The starting design is an antibody Fv modelled against HypA, a hydrogenase maturation factor from Pasteurellaceae. Its heavy chain (VH) lies across a helix and a neighbouring strand, while its light chain (VL) sits against an aromatic patch further along the surface. All structures and binding outcomes here come from computation, and none has been measured.

HypA sequence, possibly one domain of the protein: MHEMSLCQSILQIIEKECQPQNVKQVTDLWLEIGALSCVEKSSLEFCFNTVCRDTIAEGCQLHFIDIPAKAWCWGCSLSVELAVAQTICPHCGSQDLHIQQGSELKIKELAVK

Starting Fv: VH: EVQLLESGGGLVQPGGSLRLSCAASGFFILFYTMNWVRQAPGKGLEWVSSIRRREDTTYYADSVKGRFTISRDNSKNTLYLQMNSLRAEDTAVYYCAGDENNNGFDVWGQGTTVTVSS VL: DIQMTQSPSSLSASVGDRVTITCRSSQRIRHALNWYQQKPGKAPKLLIFVARFLQSGVPSRFRGSGSETDFTLTISGLQPEDSATYYCQQDYSLPLTFGGGTKVEIK

The predicted pose of the binder on its target:
Amino acid sequence: MHEMSLCQSILQIIEKECQPQNVKQVTDLWLEIGALSCVEKSSLEFCFNTVCRDTIAEGCQLHFIDIPAKAWCWGCSLSVELAVAQTICPHCGSQDLHIQQGSELKIKELAVK
Amino acid sequence: EVQLLESGGGLVQPGGSLRLSCAASGFFILFYTMNWVRQAPGKGLEWVSSIRRREDTTYYADSVKGRFTISRDNSKNTLYLQMNSLRAEDTAVYYCAGDENNNGFDVWGQGTTVTVSS
Amino acid sequence: DIQMTQSPSSLSASVGDRVTITCRSSQRIRHALNWYQQKPGKAPKLLIFVARFLQSGVPSRFRGSGSETDFTLTISGLQPEDSATYYCQQDYSLPLTFGGGTKVEIK
């Protein structure tokens, strides 16, 4: 469900960005995707290919740039990297964490003809 | 470039209705907790409503509960505020604002003005 | 509801001065305190989040400190472009609440 809506939003953004320049084809799209975003890459790629049929982005190749999860640990006053399911500090075991990054999904770059 | 752009403000009589829109670009509102914040003329900032990232859970300030409805359309990347039963004290500049990862409101629109008067 | 009390409500200072603004919450909020700058006719701009972290693109002369109930925003080496109203805001619990603001003017 959310993957389809996201792909429609991505296409809308692409079309809006490309419309003033008379772009004929978008060939590549780079997405920053966070470890905590809970986005299934294969599902997103499938949905994107479906949504983009008969548009300037038909056949556009998706590229994923992984963004690691990082959090500030108030227990040890350090920024720590978290594994996907990890909810405690790997250094001290504290649950007092503030997520600094890892929930992102952003368009980084696109290539056109 | 990350942007929020509000629209739909205007002059309305007490008891009237108005719908605000906030179009996002450069990021996806699905991954942000989206907020409406208002500022009455010459006054400070007041939180109005939130819609939680990745969910449809909504929250309201007591002053607007039952009269205002926050919603979003993720496929259009647009946030809405439906304002019903408007009162003079609702007169303000209304900002939409995004919050990623509870790191404060890191994206703001320019605001749209709502005036409620006879 | 958590009340946020800022002081002073206004201040006047010279370029180069060190300026301190305080924000007190009516309840303990750990580190869930953000600072915003707002210039006349403009939207607020996030400066500091989680009491102490500097938002990207914000000059290092801005610093946040404090925890629980007492928080401070410090501007070291005040610049003309820092003339604005500053707001603190808690995001510990709903409803989200802002302080009353501190207007900083350049002499």
């Amino acid at each position: 469900m959310h993957e389809m809506s996201l792909c429609q939003s991505i296409l809308q953004i692409i079309e809006k960005e490309c419309q003033p320049q008379n772009v004929k084809q978008v060939t590549d799209l780079w997405l920053e995707i966070g470890a905590l975003s809970c986005v299934e890459k294969s599902s997103l790629e499938f949905c994107f290919n479906t949504v983009c049929r008969d548009t300037i982005a038909e056949g556009c190749q998706l590229h994923f740039i992984d963004i690691p999860a990082k959090a500030w640990c108030w227990g040890c006053s350090l920024s720590v990297e978290l594994a996907v399911a990890q909810t405690i500090c790997p250094h001290c075991g504290s649950q007092d964490l503030h997520i600094q990054q890892g929930s992102e999904l952003k368009i980084k770059e696109l290539a056109v003809k | 470039e990350v942007q929020l752009l509000e629209s739909g403000g205007g002059l309305v009589q007490p008891g009237g209705s108005l719908r605000l829109s906030c179009a996002a670009s450069g990021f996806f509102i699905l991954f942000y907790t989206m907020n409406w914040v208002r500022q009455a003329p010459g006054k400070g900032l007041e939180w109005v409503s939130s819609i939680r990232r990745r969910e449809d859970t909504t929250y309201y300030a007591d002053s607007v509960k039952g009269r205002f409805t926050i919603s979003r359309d993720n496929s259009k990347n647009t946030l809405y505020l439906q304002m019903n039963s408007l009162r003079a004290e609702d007169t303000a500049v209304y900002y939409c604002a995004g919050d990623e990862n509870n790191n404060g409101f890191d994206v703001w629109g320019q605001g749209t003005t709502v005036t409620v008067s006879s | 509801d958590i009340q946020m009390t800022q002081s002073p409500s206004s201040l006047s200072a010279s370029v180069g001065d060190r300026v301190t603004i305080t924000c007190r919450s009516s309840q303990r909020i750990r580190h869930a305190l953000n600072w915003y700058q707002q210039k006349p006719g403009k939207a607020p701009k996030l400066l500091i989040f989680v009491a102490r972290f500097l938002q990207s693109g914000v000059p290092s002369r801005f610093r946040g400190s404090g925890s629980e109930t007492d928080f401070t925003l410090t501007i070291s080496g005040l610049q003309p472009e820092d003339s604005a109203t500053y707001y603190c805001q808690q995001d510990y619990s709903l409803p989200l609440t802002f302080g009353g603001g501190t207007k900083v003017e350049i002499k």

Numbering runs sequentially along each chain rather than following an antibody scheme. Binder residues carry a VH or VL prefix, and residues without one belong to HypA.

In CDR-H1, VH Phe28 and VH Phe31 cover a largely hydrophobic surface that includes Leu6 and Leu105. In CDR-H3, VH Glu100 forms a salt bridge with Lys106, and VH Asn103 hydrogen-bonds to His98. VL His31 and several CDR-L2 residues gather around Trp74, and VL Arg30 pairs with Asp96. Each mutant is made from, and compared with, the best design so far, which I call the reference.

## VL F53I

With VL F53I, computed binding goes down. VL Phe53, in CDR-L2, rests against Trp72 and Trp74, whereas the isoleucine mutant cannot be placed on HypA with confidence. A flat ring probably suits these indoles better than a branched aliphatic group, though there is no reliable mutant structure to confirm it.

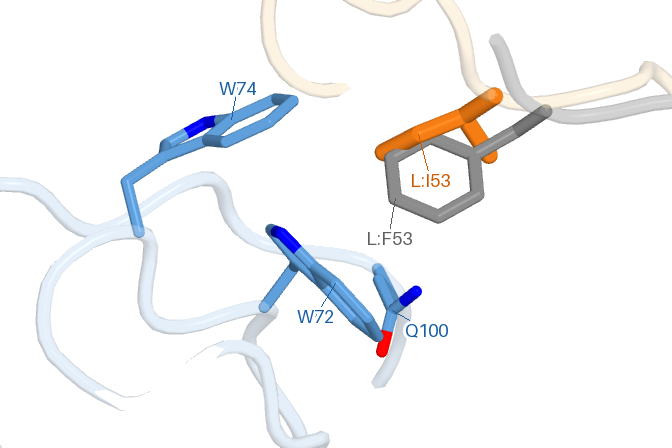
VL F53I beside Trp72, Trp74 and Gln100, with the old side chain in gray, the new one in orange and HypA residues in blue. Only one of the repeated predictions is pictured each time, with dashes for its possible hydrogen bonds; some don't hold up in repeat predictions, and the text doesn't count them.

## VL V50L

The VL V50L mutant is a poorer predicted binder. VL Val50, also in CDR-L2, nestles against Trp74 and His98, and with leucine the model finds no convincing binding mode. Since both side chains are hydrophobic, shape is the likelier problem: leucine reaches further and may crowd those rings. The starting design remains the reference.

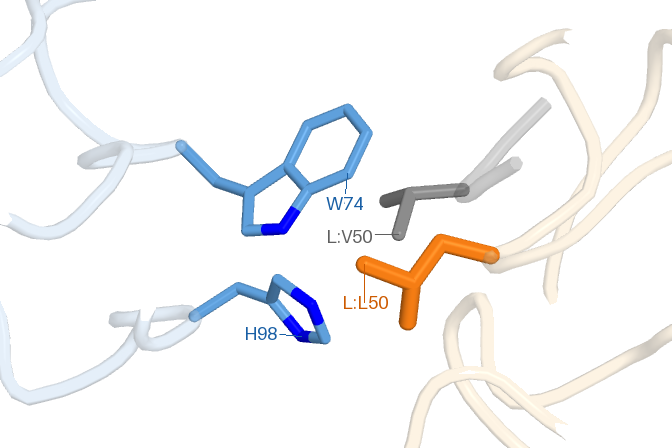
VL V50L next to Trp74 and His98.

## VH N101S

VH N101S gives a higher predicted affinity and becomes the reference. VH Asn101 in CDR-H3 touches Ile99 and hydrogen-bonds to Ser103, while the serine makes no consistent contact with HypA. The contacts therefore do not explain the gain. A smaller residue might let the loop settle more comfortably, but that is a guess.

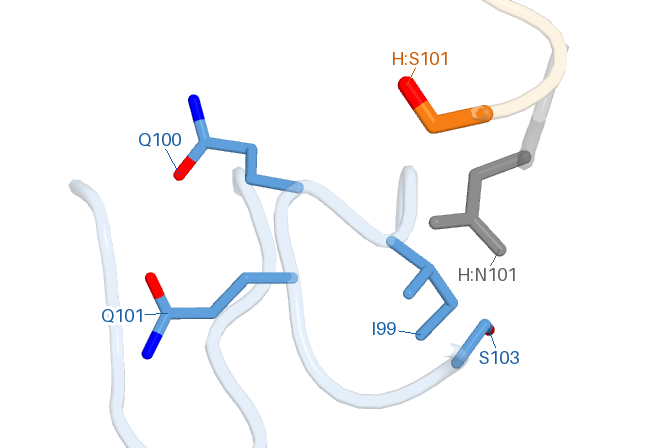
VH N101S with Ile99, Gln100, Gln101 and Ser103.

## VH R52E/R54L

Computed binding goes up when VH R52E/R54L is introduced into CDR-H2, and both substitutions are carried forward. VH position 52 has no lasting contact with HypA as either arginine or glutamate. VH Arg54 hydrogen-bonds to the Ser37 backbone and leans on Leu105; the leucine gives up that bond and lies against both Leu6 and Leu105. Between the two substitutions, the unchanged VH Arg53 gains a hydrogen bond to the Leu105 backbone.

A leucine among leucines makes chemical sense, as it covers a greasy surface without bringing a charge into it. Removing neighbouring arginines may also help VH Arg53 find its place. Neither substitution is tested alone, so the credit belongs to the pair.

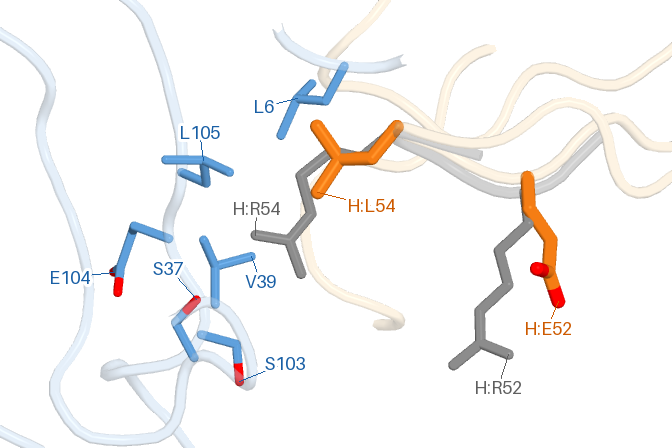
VH R52E/R54L with Leu6, Ser37, Val39, Ser103, Glu104 and Leu105.

## VH R53K

Predicted affinity is about the same with VH R53K, and the reference keeps its arginine. VH Arg53 hydrogen-bonds to the backbone of Ser103 and Leu105, whereas lysine only grazes Ser103. Although a guanidinium group is well suited to bridging backbone carbonyls, these bonds seem dispensable, at least when the positive charge is retained.

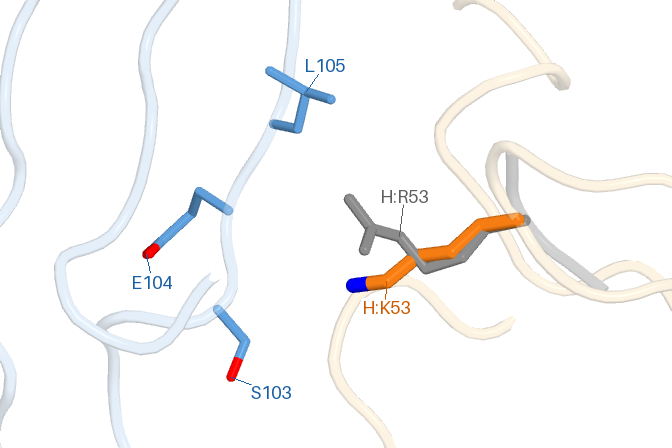
VH R53K near Ser103, Glu104 and Leu105.

## VH L30F

VH L30F leaves computed binding essentially unchanged and is not adopted. In the current reference, VH Leu30 of CDR-H1 lies on the helix at Leu6, Ser9 and Ile13. Phenylalanine covers the same residues, and the adjacent VH Phe31 picks up a contact with Ile13. The site apparently has room for a ring but gains little from the extra bulk.

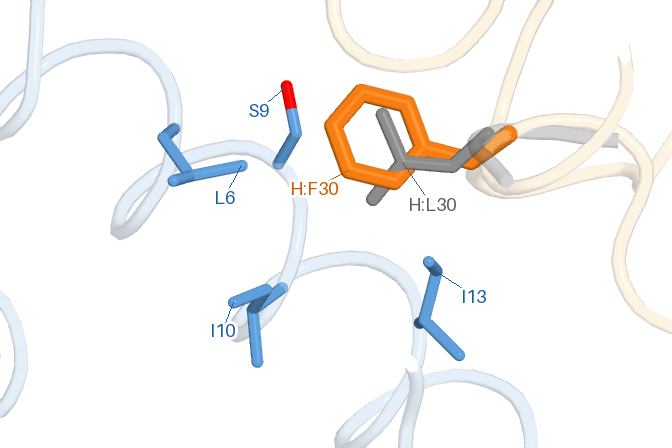
VH L30F against Leu6, Ser9, Ile10 and Ile13.

## VL H31V/V50L

The double mutant VL H31V/V50L is a much poorer predicted binder. In the reference, VL His31 of CDR-L1 sits against Trp74 and hydrogen-bonds to Asp96, while VL Val50 touches His98. The mutant yields no trustworthy complex to inspect. Valine cannot supply the histidine's hydrogen bond, but VL V50L was already unfavourable in the starting design, so the loss cannot be pinned on VL H31V.

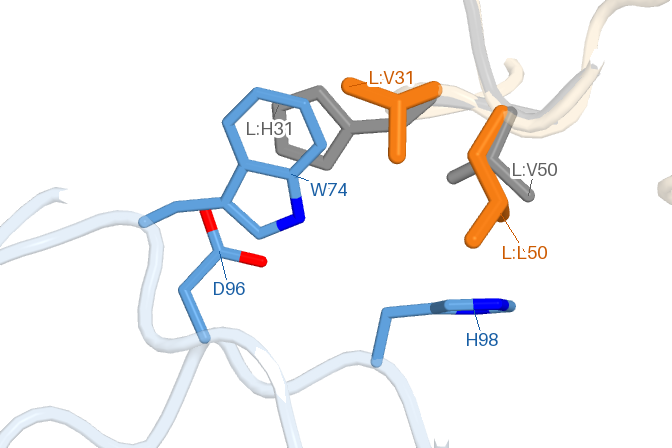
VL H31V/V50L laid onto the reference pose, with Trp74, Asp96 and His98.

## VL H31Y

With VL H31Y alone, predicted affinity is far lower. Tyrosine keeps the contact that VL His31 makes with Trp74 but loses the hydrogen bond to Asp96. An aromatic ring is evidently not enough. The compact imidazole probably fits because it can lie against the indole while presenting a donor to the carboxylate, whereas tyrosine carries its donor much further out.

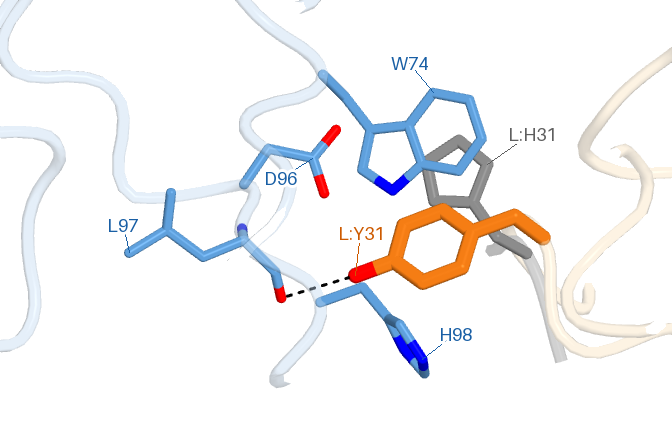
VL H31Y with Trp74, Asp96, Leu97 and His98.

## VH E100Q with VL V50Y

Combining VH E100Q with VL V50Y sends computed binding sharply down. The neutral glutamine loses the salt bridge from VH Glu100 to Lys106 and merely brushes Glu104. VL Tyr50 touches Trp74 as well as His98, which the valine already contacts.

The whole Fv also shifts: VH Phe28 leaves Glu17 for Leu6, Ser9 and Ile10, and VH Leu30 comes away from Ser9 and Ile13. The missing charge, the bulky tyrosine or both could be responsible.

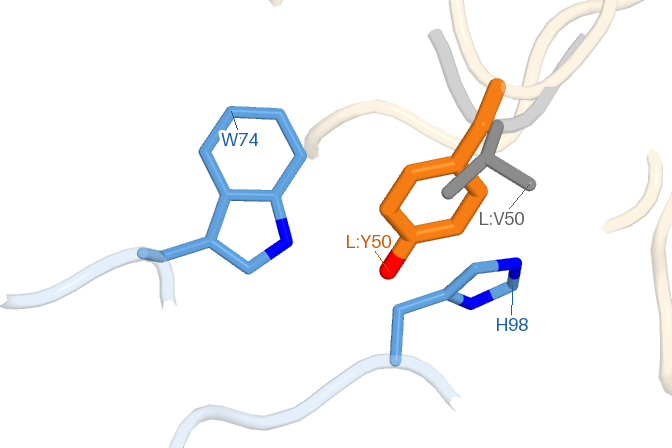
VL V50Y beside Trp74 and His98.

## VH L30I

VH L30I makes a far poorer predicted binder. Like VH Leu30, the isoleucine contacts Ser9 and Ile13, but it no longer reaches Leu6. Leucine and phenylalanine both branch at the gamma carbon and both span this stretch of helix. Isoleucine branches at the beta carbon, which may restrict its reach or disturb the loop. Hydrophobicity alone does not account for the preference.

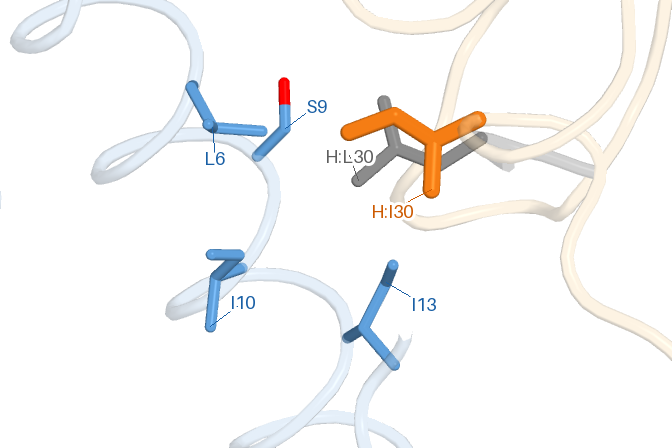
VH L30I against Leu6, Ser9, Ile10 and Ile13.

## VL R52M

Swapping in VL R52M has no appreciable effect on predicted affinity, so the reference stands. In CDR-L2, VL Arg52 lies along Trp72 and Trp74, and methionine does the same. This suggests that the arginine serves mainly as a long, flexible packing surface, with little contribution from its charge.

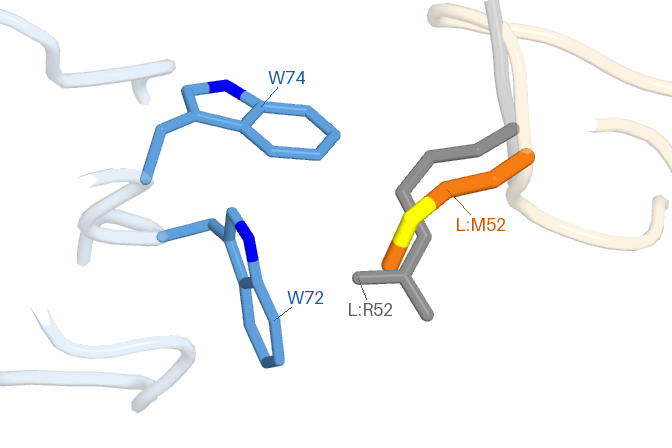
VL R52M alongside Trp72 and Trp74.

## VH E100D with VL F53L

Computed binding drops steeply for VH E100D together with VL F53L. The shorter aspartate keeps the negative charge but loses the salt bridge to Lys106, ending up near the like-charged Glu104. VL Leu53 holds on to Trp72 but lacks the phenylalanine's contact with Trp74.

As the Fv shifts, VL Val50 meets Trp74, while the hydrogen bonds from VH Arg53 to the Leu105 backbone and from the framework residue VH Asn74 to Ser9 disappear. Either substitution is a plausible cause, and this mutant cannot separate them.

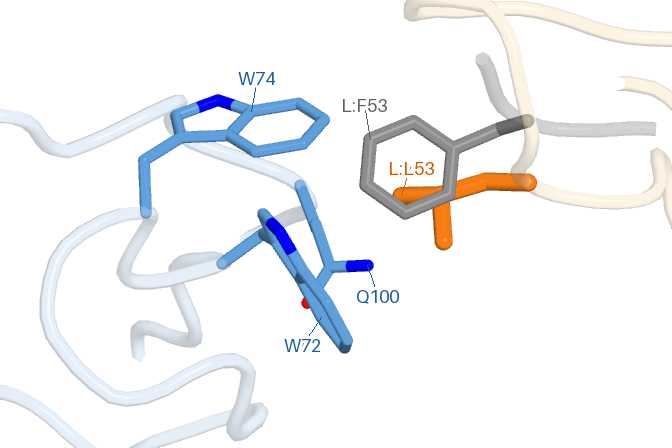
VL F53L with Trp72, Trp74 and Gln100.

## VH F28L

Predicted affinity is much lower with VH F28L. In the reference, VH Phe28 sits on Ile13 and Glu17. Leucine instead settles against Leu6, Ser9, Ile10 and Ile13, and the Fv moves with it. VH Leu30 loses Ser9 and Ile13, and VH Phe31 loses Lys106 while gaining Leu6. VH Asn74 also picks up a backbone hydrogen bond with Ser9.

The new leucine looks well packed in isolation, but its neighbours are displaced. My inference is that phenylalanine helps hold CDR-H1 in a favourable register along the helix.

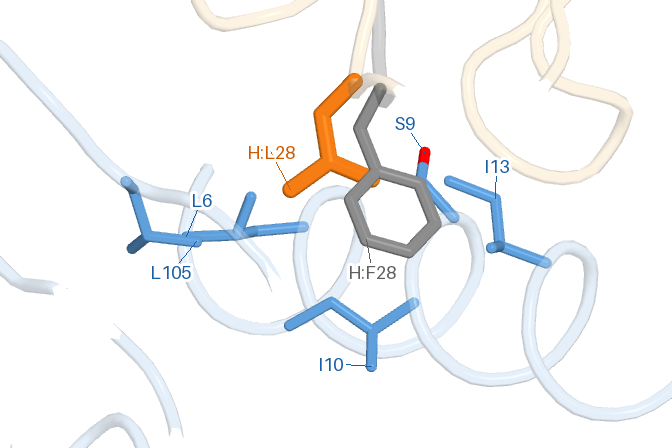
VH F28L with Leu6, Ser9, Ile10, Ile13 and Leu105, the old binder laid onto the new pose.

## VH F28L/L30G

VH F28L/L30G is a considerably poorer predicted binder than the reference. VH Leu28 contacts Ser9, Ile10, Ile13 and Leu105, again without the phenylalanine's contact with Glu17. Glycine has no side chain to replace the packing of VH Leu30 on the helix, and the hydrogen bond from VH Asn74 to Ser9 is lost. Clearing space next door does not rescue VH F28L, and because that substitution is costly alone, the glycine's own effect is uncertain.

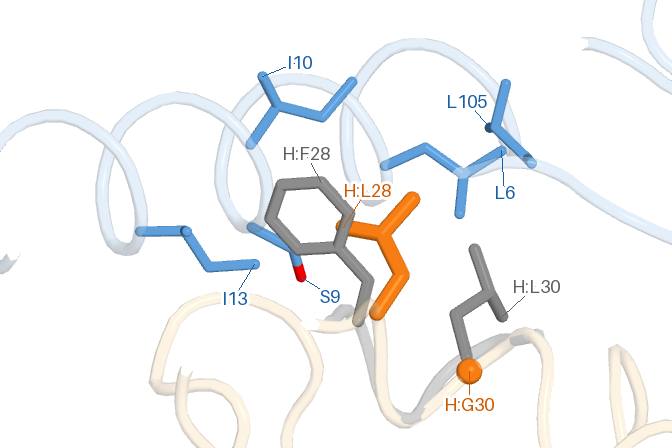
VH F28L/L30G with Leu6, Ser9, Ile10, Ile13 and Leu105, the old binder laid onto the new pose.

## VH F28M with VL F53L

For VH F28M plus VL F53L, computed binding goes down by a wide margin. The substitutions remove one ring from Ile13 and Glu17 and another from Trp72 and Trp74, and no dependable docked structure emerges. This agrees with the earlier losses on replacing either phenylalanine, though it does not show which matters more.

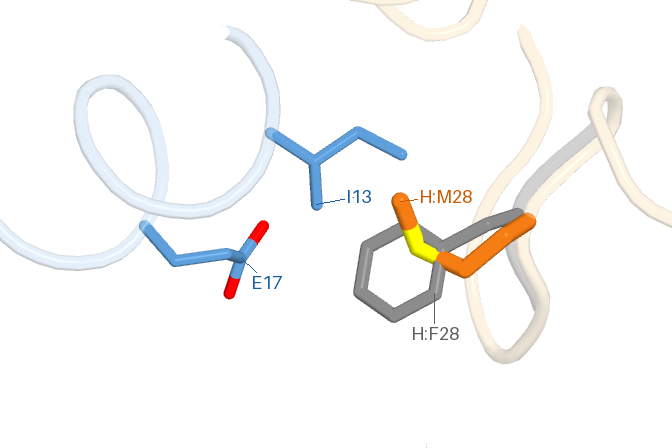
VH F28M laid onto the reference pose, with Ile13 and Glu17.

## VL D91I

VL D91I is a better predicted binder and becomes the reference. This CDR-L3 position makes no persistent contact with HypA as either aspartate or isoleucine, so direct contacts offer no explanation. Replacing a charged group with a hydrophobic one might steady the surrounding loops, but that remains speculation.

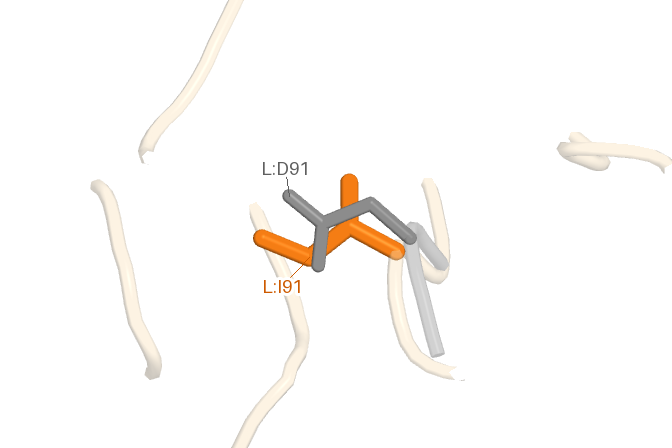
VL D91I, with no HypA residue close enough to be drawn.

## The resulting design

The best design overall carries VH R52E/R54L/N101S and VL D91I. Its predicted affinity is far higher than that of the starting Fv, and its interface is modelled with moderate confidence.

Final Fv: VH: EVQLLESGGGLVQPGGSLRLSCAASGFFILFYTMNWVRQAPGKGLEWVSSIERLEDTTYYADSVKGRFTISRDNSKNTLYLQMNSLRAEDTAVYYCAGDESNNGFDVWGQGTTVTVSS VL: DIQMTQSPSSLSASVGDRVTITCRSSQRIRHALNWYQQKPGKAPKLLIFVARFLQSGVPSRFRGSGSETDFTLTISGLQPEDSATYYCQQIYSLPLTFGGGTKVEIK

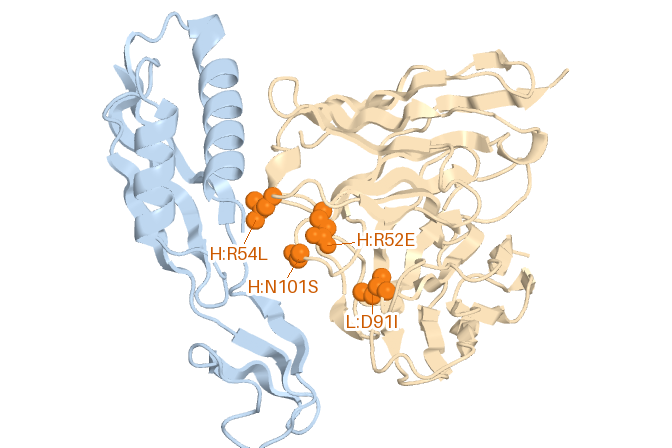
The whole final complex, with HypA in pale blue, the Fv in pale orange and the side chains that differ from the start as orange spheres.

On the helix and the adjoining strand, the predictions favor well-shaped hydrophobic side chains. That means phenylalanine at VH 28 over Ile13 and Glu17, and leucine or phenylalanine at VH 30 reaching Leu6. Leucine at VH 54, tested only together with VH Glu52, covers Leu6 and Leu105. VH Phe31, never varied, lies along Leu105, Lys106 and Ile107.

Around Trp72 and Trp74, they favor phenylalanine at VL 53, a compact valine at VL 50, and a long side chain at VL 52, either arginine or methionine. Histidine at VL 31 combines packing on Trp74 with a hydrogen bond to Asp96. Glutamate at VH 100 appears suited to reaching Lys106, although its replacements come only in double mutants. VH 53 accepts arginine or lysine. Serine at VH 101 and isoleucine at VL 91 are preferred despite having no stable target contact.

The changes that the predictions disfavor are aliphatic replacements for VH Phe28 or VL Phe53, isoleucine at VH 30, larger residues at VL 50 and tyrosine at VL 31. On this surface, even a conservative-looking substitution can lower computed binding if it alters the side chain's reach or branching.